User: The target is a DUF1844 domain-containing protein from candidate-phyla bacteria: MGEPEQERTDESSAGPFSALVLMLGTTALVHLGAAPDPGSGETKVNLGQAKQVIDLLEVLQVKTAGNLTAAESRMLDDLLFDLRMRYLEAGKRA

The starting binder is an antibody Fv: VH: EVQLVQSGAEVKKPGESLKISCKGSGYTFTNVYIGWVRQMPGKGLEWMGDINFDRLVAYYSEKFKVQVTISADKSISTAYLQWSSLKASDTAMYYCARGQGGRASILAYWGQGTLVTVSS VL: DIVMTQTPLSLSVTPGQPASISCRSSQSVDLLFFGTYLHWYLQKPGQSPQLLIYEASNRFEGVPDRFSGSGSGTDFTLKISRVEAEDVGVYYCMQGLESPLTFGQGTKVEIK

The two are predicted to dock like this:
């Protein structure tokens, strides 16, 4: 038995988890040199701190397993996939 | 070079099972997604789902999630698309595709397609 | 689901003339700092789809510079500055931001 679309999508709440993931993902991008530091406005690479934030996202993925919508789960997985590749590429340049 | 080679064309009857394959080469099988795209005769492209090879986790379009199973065997660099009970409406071309770099959604490399014909 | 709407659905072009294809998404496909999740594909007759443009405006390797993409948010355009015979086929836009990933209906480009 399927639920009505409006109940399943809960459009008003889909943003909070996505916003959390994006906040952490953007923090990782700052340390990967792909976004400016919000405090200084500078762009620079800190691989150690990038790794720490990526690890936080990986912990989040594990701790939320089974409790995310399909869309939320795929978004988190896709962003981690992107960040891990950026981290590997940045390590090759270093 | 990146290559995706799919299993050959299939002619099946309704109710039969089927598992088609997509074998990849020319890249390291870490940080890879393989997606499946359906094209019904004379129609456009439909994303069915994909699988993260590192985690072996599949993601599905709601339309397809109860109709097919997406799986992978990492040891032979192969993704699979599987039906337990085919319908005539499953007649279509099925493509696999691999994302570019760190972006699974940028479907940069495509298999040659597997034509599946389901008829009485 | 994010609905992708292409216009026109069919285009008949004199060789050497420009062509323009519009793609509109039902919601934004931009993600701040990560990029724009809008991609263009060409499926030539009898062939698998091939990537032309990724992230709205980046040409994939080997794609001629007569192809260009532009747009942001919900409105995107693919332009071919001088259509050649080899450009015949069906062009699809696709969003990759939100599962399920979705394609436009396709735009068939023919030479007349």
């Amino acid at each position: 038995m399927g639920e009505p679309e409006q109940e399943r999508t809960d459009e008003s709440s889909a943003g909070p988890f996505s916003a959390l993931v994006l906040m952490l993902g953007t923090t990782a991008l700052v340390h990967l040199g792909a976004a400016p530091d919000p405090g200084s406005g500078e762009t620079k690479v800190n691989l150690g701190q990038a790794k720490q934030v990526i690890d936080l996202l990986e912990v989040l993925q594990v701790k939320t397993a089974g409790n995310l919508t399909a869309a939320e789960s795929r978004m988190l997985d896709d962003l981690l996939f992107d960040l891990r590749m950026r981290y590997l590429e940045a390590g090759k340049r270093a | 070079e990146v290559q995706l080679v799919q299993s050959g064309a299939e002619v099946k009857k309704p109710g039969e099972s089927l598992k088609i394959s997509c074998k990849g080469s020319g890249y390291t099988f870490t940080n890879v997604y393989i997606g499946w795209v359906r094209q019904m005769p004379g129609k456009g492209l439909e994303w069915m789902g994909d699988i993260n090879f590192d985690r072996l986790v599949a993601y599905y379009s709601e339309k397809f999630k109860v109709q097919v199973t997406i799986s992978a065997d990492k040891s032979i660099s192969t993704a699979y698309l599987q039906w337990s009970s085919l319908k005539a409406s499953d007649t279509a071309m099925y493509y696999c595709a691999r994302g570019q770099g760190g972006r699974a959604s940028i479907l940069a490399y495509w298999g040659q397609g597997t034509l599946v014909t389901v008829s009485s | 689901d994010i609905v992708m709407t292409q216009t026109p659905l069919s285009l008949s072009v004199t060789p050497g003339q420009p062509a323009s294809i519009s793609c509109r998404s039902s919601q934004s496909v931009d993600l701040l700092f990560f990029g724009t999740y809008l991609h263009w594909y060409l499926q030539k007759p009898g062939q698998s789809p091939q990537l032309l443009i990724y992230e709205a405006s980046n040409r994939f390797e080997g794609v001629p510079d007569r192809f260009s993409g532009s747009g942001s948010g919900t409105d995107f355009t693919l332009k071919i500055s001088r259509v050649e015979a080899e450009d015949v086929g069906v062009y699809y836009c696709m969003q990759g931001l939100e599962s399920p990933l979705t394609f436009g209906q396709g735009t068939k480009v023919e030479i007349k």

Where do they meet?

Reply: The site is mostly helical. VH covers a charged stretch containing target R74, D77 and D82, along with F81. VL CDR-L1 lies against a greasier patch, including target L22, L29, L79, L83 and the loop residues A35 and P36.

All structures and binding effects here are computed, not measured. Numbering is sequential along each chain, rather than by an antibody scheme. Binder residues carry VH or VL, and the parent is the best design so far.

User: VH D50, in CDR-H2, forms a salt bridge with target R74. Is the VH D50P mutant expected to keep, gain or lose binding?

Reply: It is likely to lose a great deal, and no reliable binding pose emerges. Proline removes the negative charge and restricts the backbone, either of which could be responsible. The parent stays.

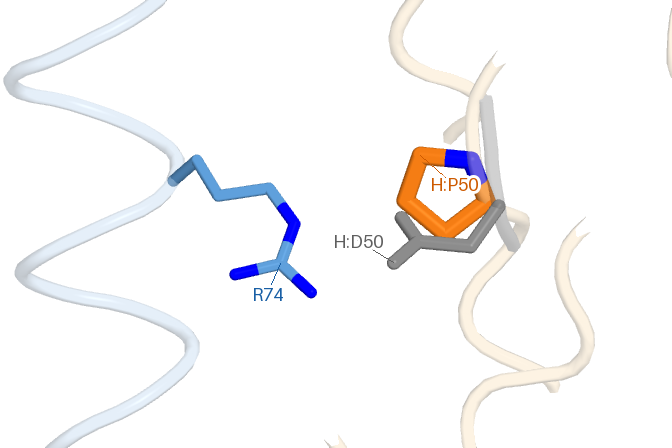
VH D50P is overlaid on the parent's pose near target R74, with the old side chain gray, the new one orange and the target blue. Throughout, dashed lines are the polar contacts of just the one model drawn; only those that persist from model to model count as bonds in the text.

User: VH R55, also in CDR-H2, rests against target Q61 and D77 and forms a salt bridge with the latter. Does VH R55N compromise binding relative to the parent?

Reply: Yes, predicted binding falls sharply. The shorter, neutral asparagine makes no lasting contact and the pose shifts, breaking the hydrogen bonds from VH Y59 to target D77 and from VH G102 to target D82. The arginine seems to help position the whole binder, and it stays.

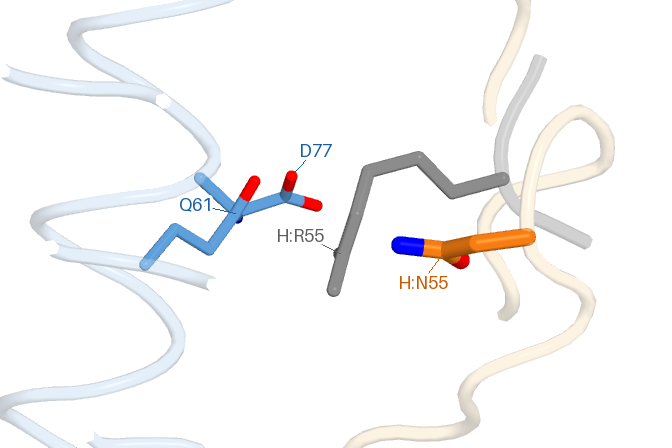
VH R55N is shown with target Q61 and D77.

User: VH N31, in CDR-H1, lies against target F81 and M85. What happens to binding with VH N31Y?

Reply: It is predicted to be roughly unchanged. Tyrosine keeps both contacts and also reaches target R84, but the extra surface apparently adds little. The change is not kept.

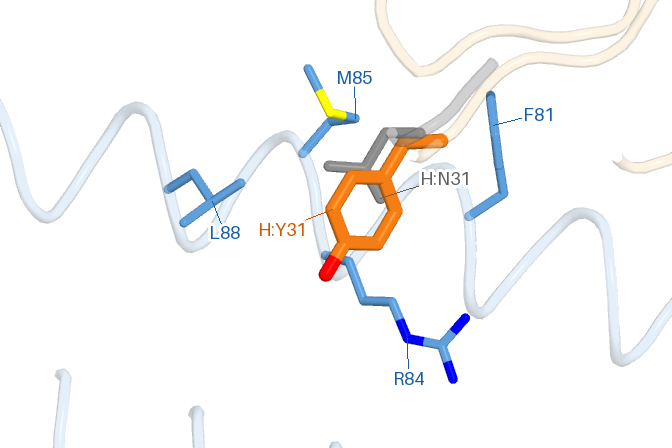
VH N31Y is shown with target F81, R84, M85 and L88.

User: VL F33, in CDR-L1, contacts target T26, A35 and P36, while VH R55 pairs with target D77. Should VH R55D + VL F33I keep, gain or lose binding?

Reply: A large loss is likely, with no dependable pose, so neither change is kept. Aspartate probably repels target D77, and isoleucine lacks a flat ring to lay against target P36. This mutant cannot separate the two effects.

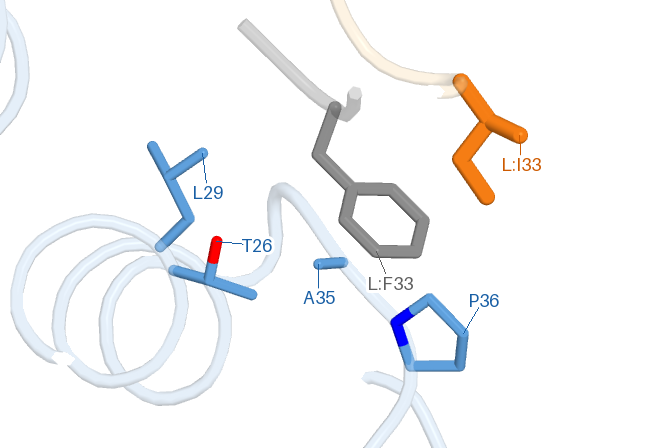
VL F33I is overlaid on the parent's pose beside target T26, L29, A35 and P36.

User: VH V57, in CDR-H2, has no stable target contact, whereas VL F33 sits on target T26, A35 and P36. Does VH V57R + VL F33Y compromise binding?

Reply: Yes, modelled binding is weaker. VL Y33 keeps the ring's contacts and VH R57 hydrogen-bonds to target S73. However, target D77 loses its hydrogen bond with VH N52 and its salt bridge and packing with VH R55. The new arginine may disturb its neighbours, though neither change is tested alone. Both are dropped.

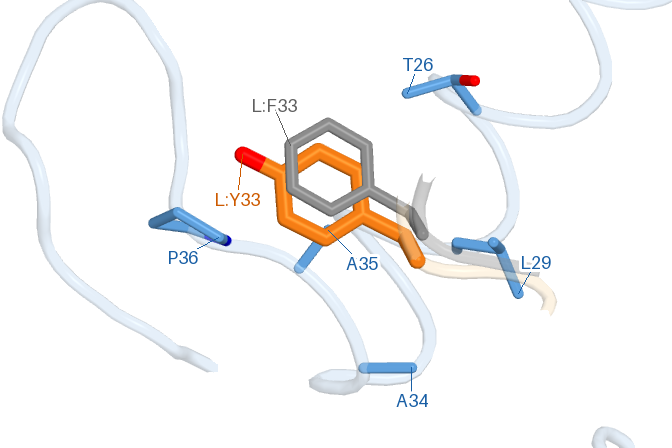
VL F33Y is shown with target T26, L29, A34, A35 and P36.

User: VL F34, in CDR-L1, nestles against target G25, L29, L79 and L83. What happens if we go with VL F34Y?

Reply: Very little, by prediction. Tyrosine trades contact with target L83 for L22 and hydrogen-bonds to the backbone of target L22 and T26. VH Y59 also gains a hydrogen bond to target S73. The new bonds may only repay the cost of burying a hydroxyl, and the parent stays.

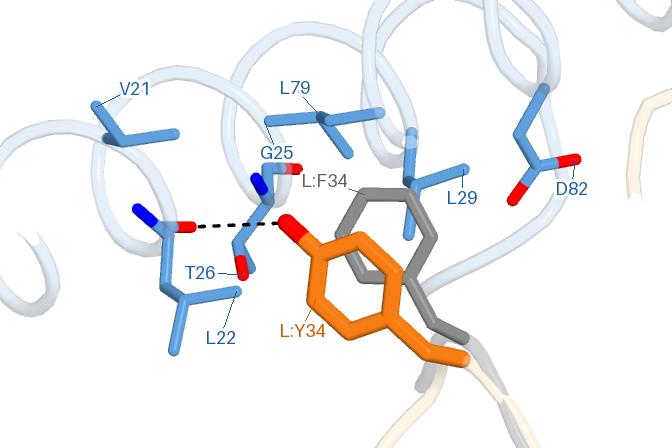
VL F34Y is shown among target L22, G25, T26, L29 and L79.

User: At that same leucine-rich patch, is VL F34L expected to keep, gain or lose binding?

Reply: It is expected to lose heavily, and the binder cannot be placed with confidence. Since tyrosine is tolerated, the patch seems to need the reach and shape of an aromatic ring, beyond simple hydrophobicity. Phenylalanine stays.

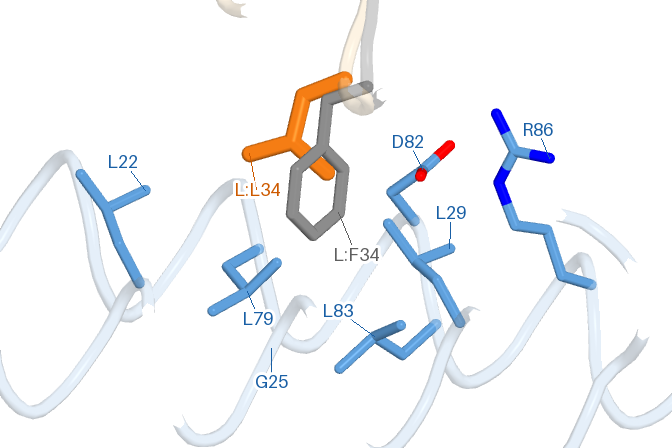
VL F34L is shown among target L22, G25, L29, L79 and L83.

User: VH G102, in CDR-H3, makes a backbone-to-backbone hydrogen bond with target D82, and VL L31, in CDR-L1, touches target L22. Does VH G102L + VL L31M compromise binding?

Reply: Yes, the predicted loss is severe, with no trustworthy pose. Where backbones approach so closely, leucine may not fit in place of glycine, but the methionine could also contribute. Neither is kept.

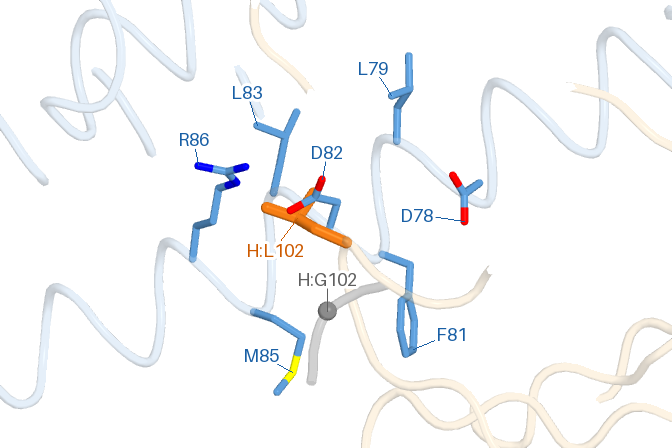
VH G102L is overlaid on the parent's pose near target D78, F81, D82 and M85.

User: VH D50 pairs with target R74. VH R103, in CDR-H3, forms a salt bridge with target D82 but sits near the like-charged target R86. What happens with VH D50Y + VH R103W?

Reply: Computed binding gets far weaker, and no convincing pose emerges. Bulky aromatics replace both charged side chains, so lost salt bridges or crowding at either position could explain it. The parent stays.

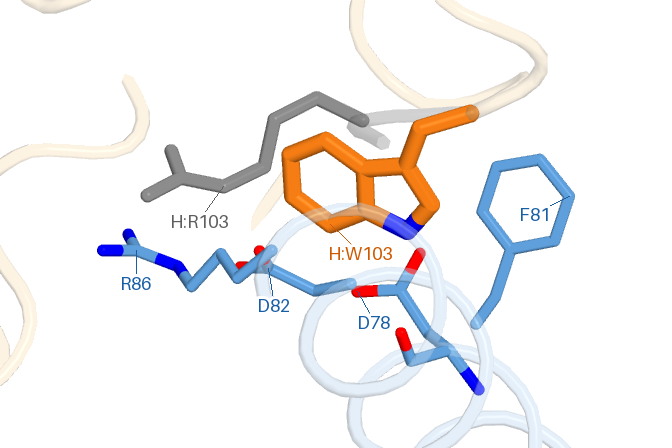
VH R103W is overlaid on the parent's pose near target D78, F81, D82 and R86.

User: Returning to the arginine against target Q61 and D77, is VH R55E likely to keep, gain or lose binding?

Reply: It is likely to lose badly, again without a reliable pose. Glutamate would put a negative charge beside target D77. Together with the asparagine result, this suggests that a long, positive side chain suits the position. Arginine stays.

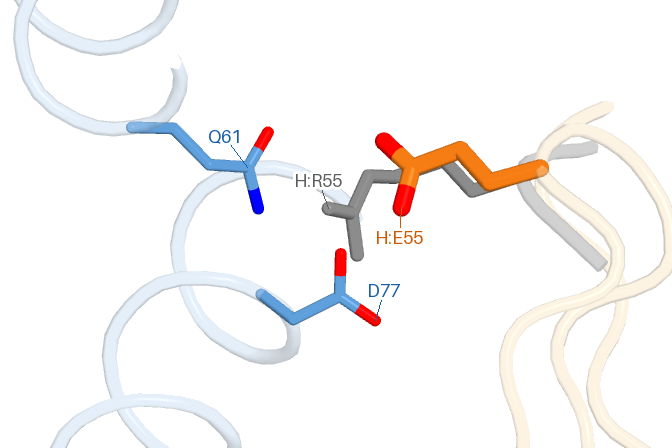
VH R55E is overlaid on the parent's pose beside target Q61 and D77.

User: VH V32, in CDR-H1, only grazes target F81, and VH I106, in CDR-H3, has no consistent contact. Does VH V32A + VH I106L compromise binding?

Reply: No, it is a predicted improvement and becomes the parent. Neither new residue touches the target more than before. Instead, VH A104 settles against target F81 and VH S105 hydrogen-bonds to target R74, while VH G102 loses its backbone bond to target D82. The pair probably lets CDR-H3 reseat itself, though neither change can take the credit alone.

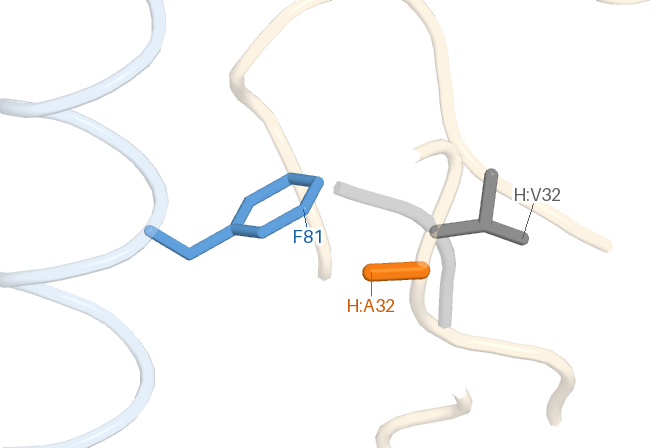
VH V32A is shown with target F81.

User: VL S99, in CDR-L3, just brushes target R74. What happens if we add VL S99I?

Reply: Predicted binding improves, and the change joins the parent. Isoleucine lies against target A70, A71 and R74. VH Y33 also gains packing with target D77, and VH Y59 a hydrogen bond to target S73. The alanines and the arginine's hydrocarbon stem plausibly offer a nonpolar ledge that serine is too small and polar to cover.

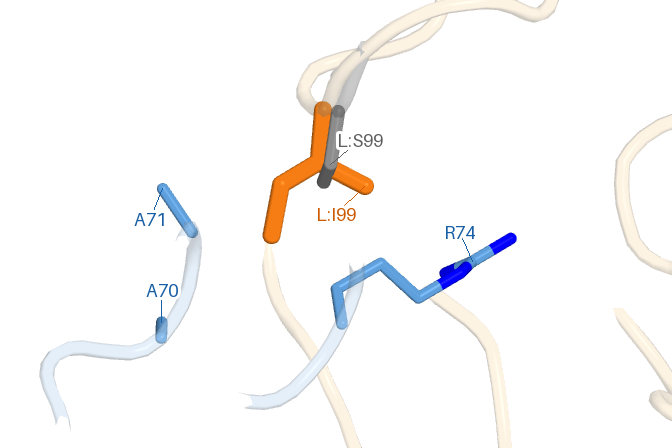
VL S99I is shown with target A70, A71 and R74.

User: In this parent, VL F34 contacts target G25, L29, L79 and L83, and its backbone hydrogen-bonds to target R86. Should VL F34V keep, gain or lose binding?

Reply: It is likely to lose binding. The backbone bond survives but the side-chain packing disappears, presumably because valine is too short. As with leucine, a nonaromatic replacement falls short, so phenylalanine stays.

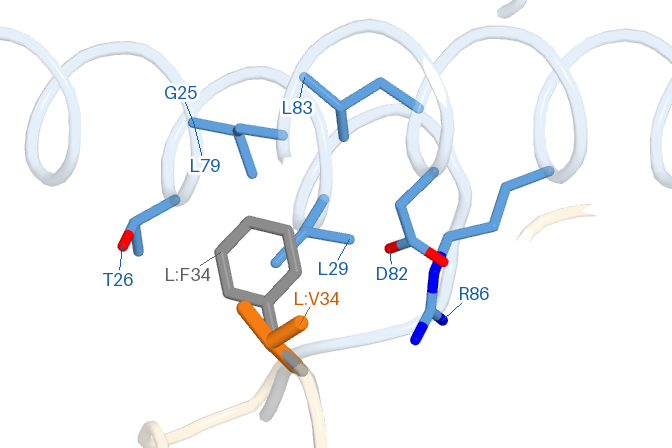
VL F34V is shown with target G25, L29, L79, L83 and R86.

User: VH N31 now rests only on target F81. Does VH N31R compromise binding?

Reply: No, it is predicted to roughly match the parent, and is not kept. Arginine only skims target F81. VH R103 loses its salt bridge with target D82 but also escapes the like charge of target R86, effects that may offset each other.

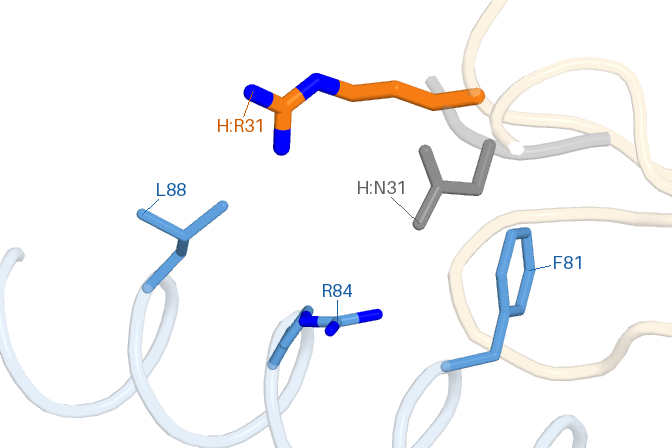
VH N31R is shown with target F81, R84 and L88.

User: VH R55 still touches target Q61 and pairs with target D77. What happens with VH R55N on this parent?

Reply: Modelled binding gets weaker. Asparagine hydrogen-bonds to target D77 this time, but the salt bridge is gone, as is the packing of VH Y33 on that aspartate. The loss is milder than before, perhaps because this parent's added contacts steady the pose. Arginine stays.

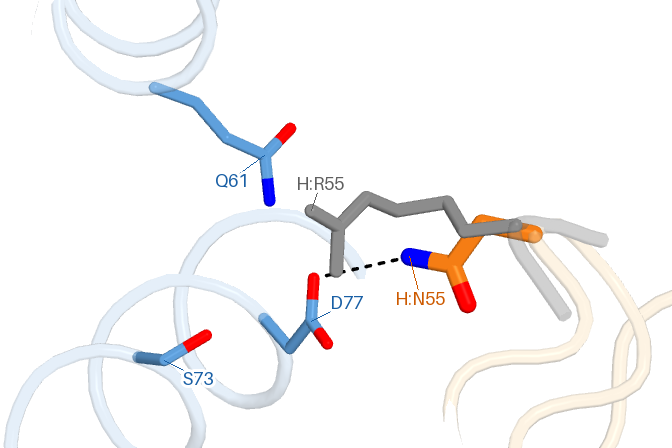
VH R55N is shown with target Q61, S73 and D77.

User: VH G99, in CDR-H3, makes no lasting target contact. Is VH G99N expected to keep, gain or lose binding?

Reply: It is likely to gain binding, and is carried forward. Asparagine lies against target F81, while VH A104 leaves that ring and VH Y33 loses its packing on target D77. The new side chain may cover the ring better, but this exchange of contacts does not clearly explain the gain.

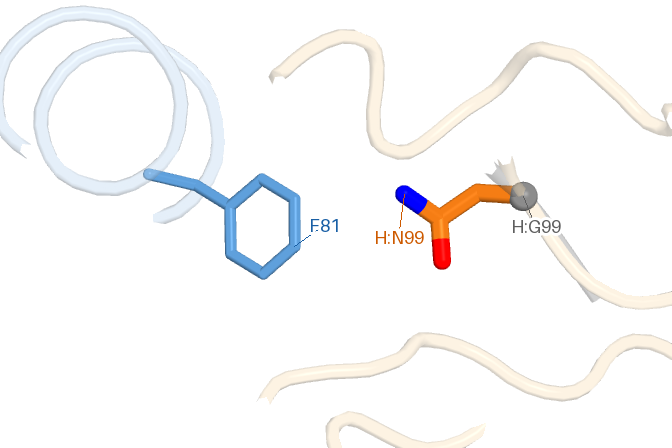
VH G99N is shown with target F81.

User: Which design is best overall?

Reply: It carries VH V32A + VH G99N + VH I106L + VL S99I, and is predicted to bind far better than the start, with a confidently modelled interface.

Its sequence is: VH: EVQLVQSGAEVKKPGESLKISCKGSGYTFTNAYIGWVRQMPGKGLEWMGDINFDRLVAYYSEKFKVQVTISADKSISTAYLQWSSLKASDTAMYYCARNQGGRASLLAYWGQGTLVTVSS VL: DIVMTQTPLSLSVTPGQPASISCRSSQSVDLLFFGTYLHWYLQKPGQSPQLLIYEASNRFEGVPDRFSGSGSGTDFTLKISRVEAEDVGVYYCMQGLEIPLTFGQGTKVEIK

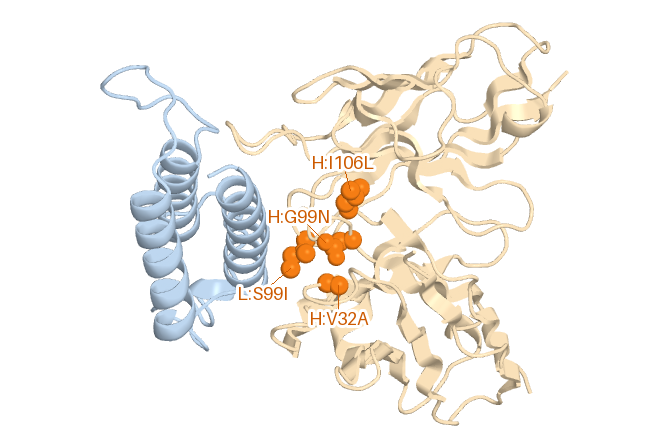
The final complex shows the target in pale blue and the binder in pale orange, with side chains that differ from the start as orange spheres.

User: What does this target want from a binder?

Reply: The predictions favor complementary charges and hydrogen bonds around target R74 and D77. VH D50 and VH S105 engage the arginine, while the long, positive VH R55 pairs with the aspartate, supported by hydrogen bonds from VH Y33, VH N52 and VH Y59. VH R103 pairs with target D82, though that bridge appears less essential.

On the nonpolar surfaces, they favor an aromatic ring at VL position 34, either phenylalanine or tyrosine, and a hydrophobic side chain such as VL I99 over target A70 and A71. VL L31 and VL F33 add packing, but neither is tested alone. Near target F81, they favor VH N99 and the combination of VH A32 with VH L106, while VH position 31 tolerates larger residues without benefit.

They argue against neutralizing or reversing the charge of VH R55, replacing VL F34 with leucine or valine, and putting proline in place of VH D50. Bulky hydrophobic replacements for VH D50, VH G102 and VH R103 also look risky, though that evidence comes only from paired changes.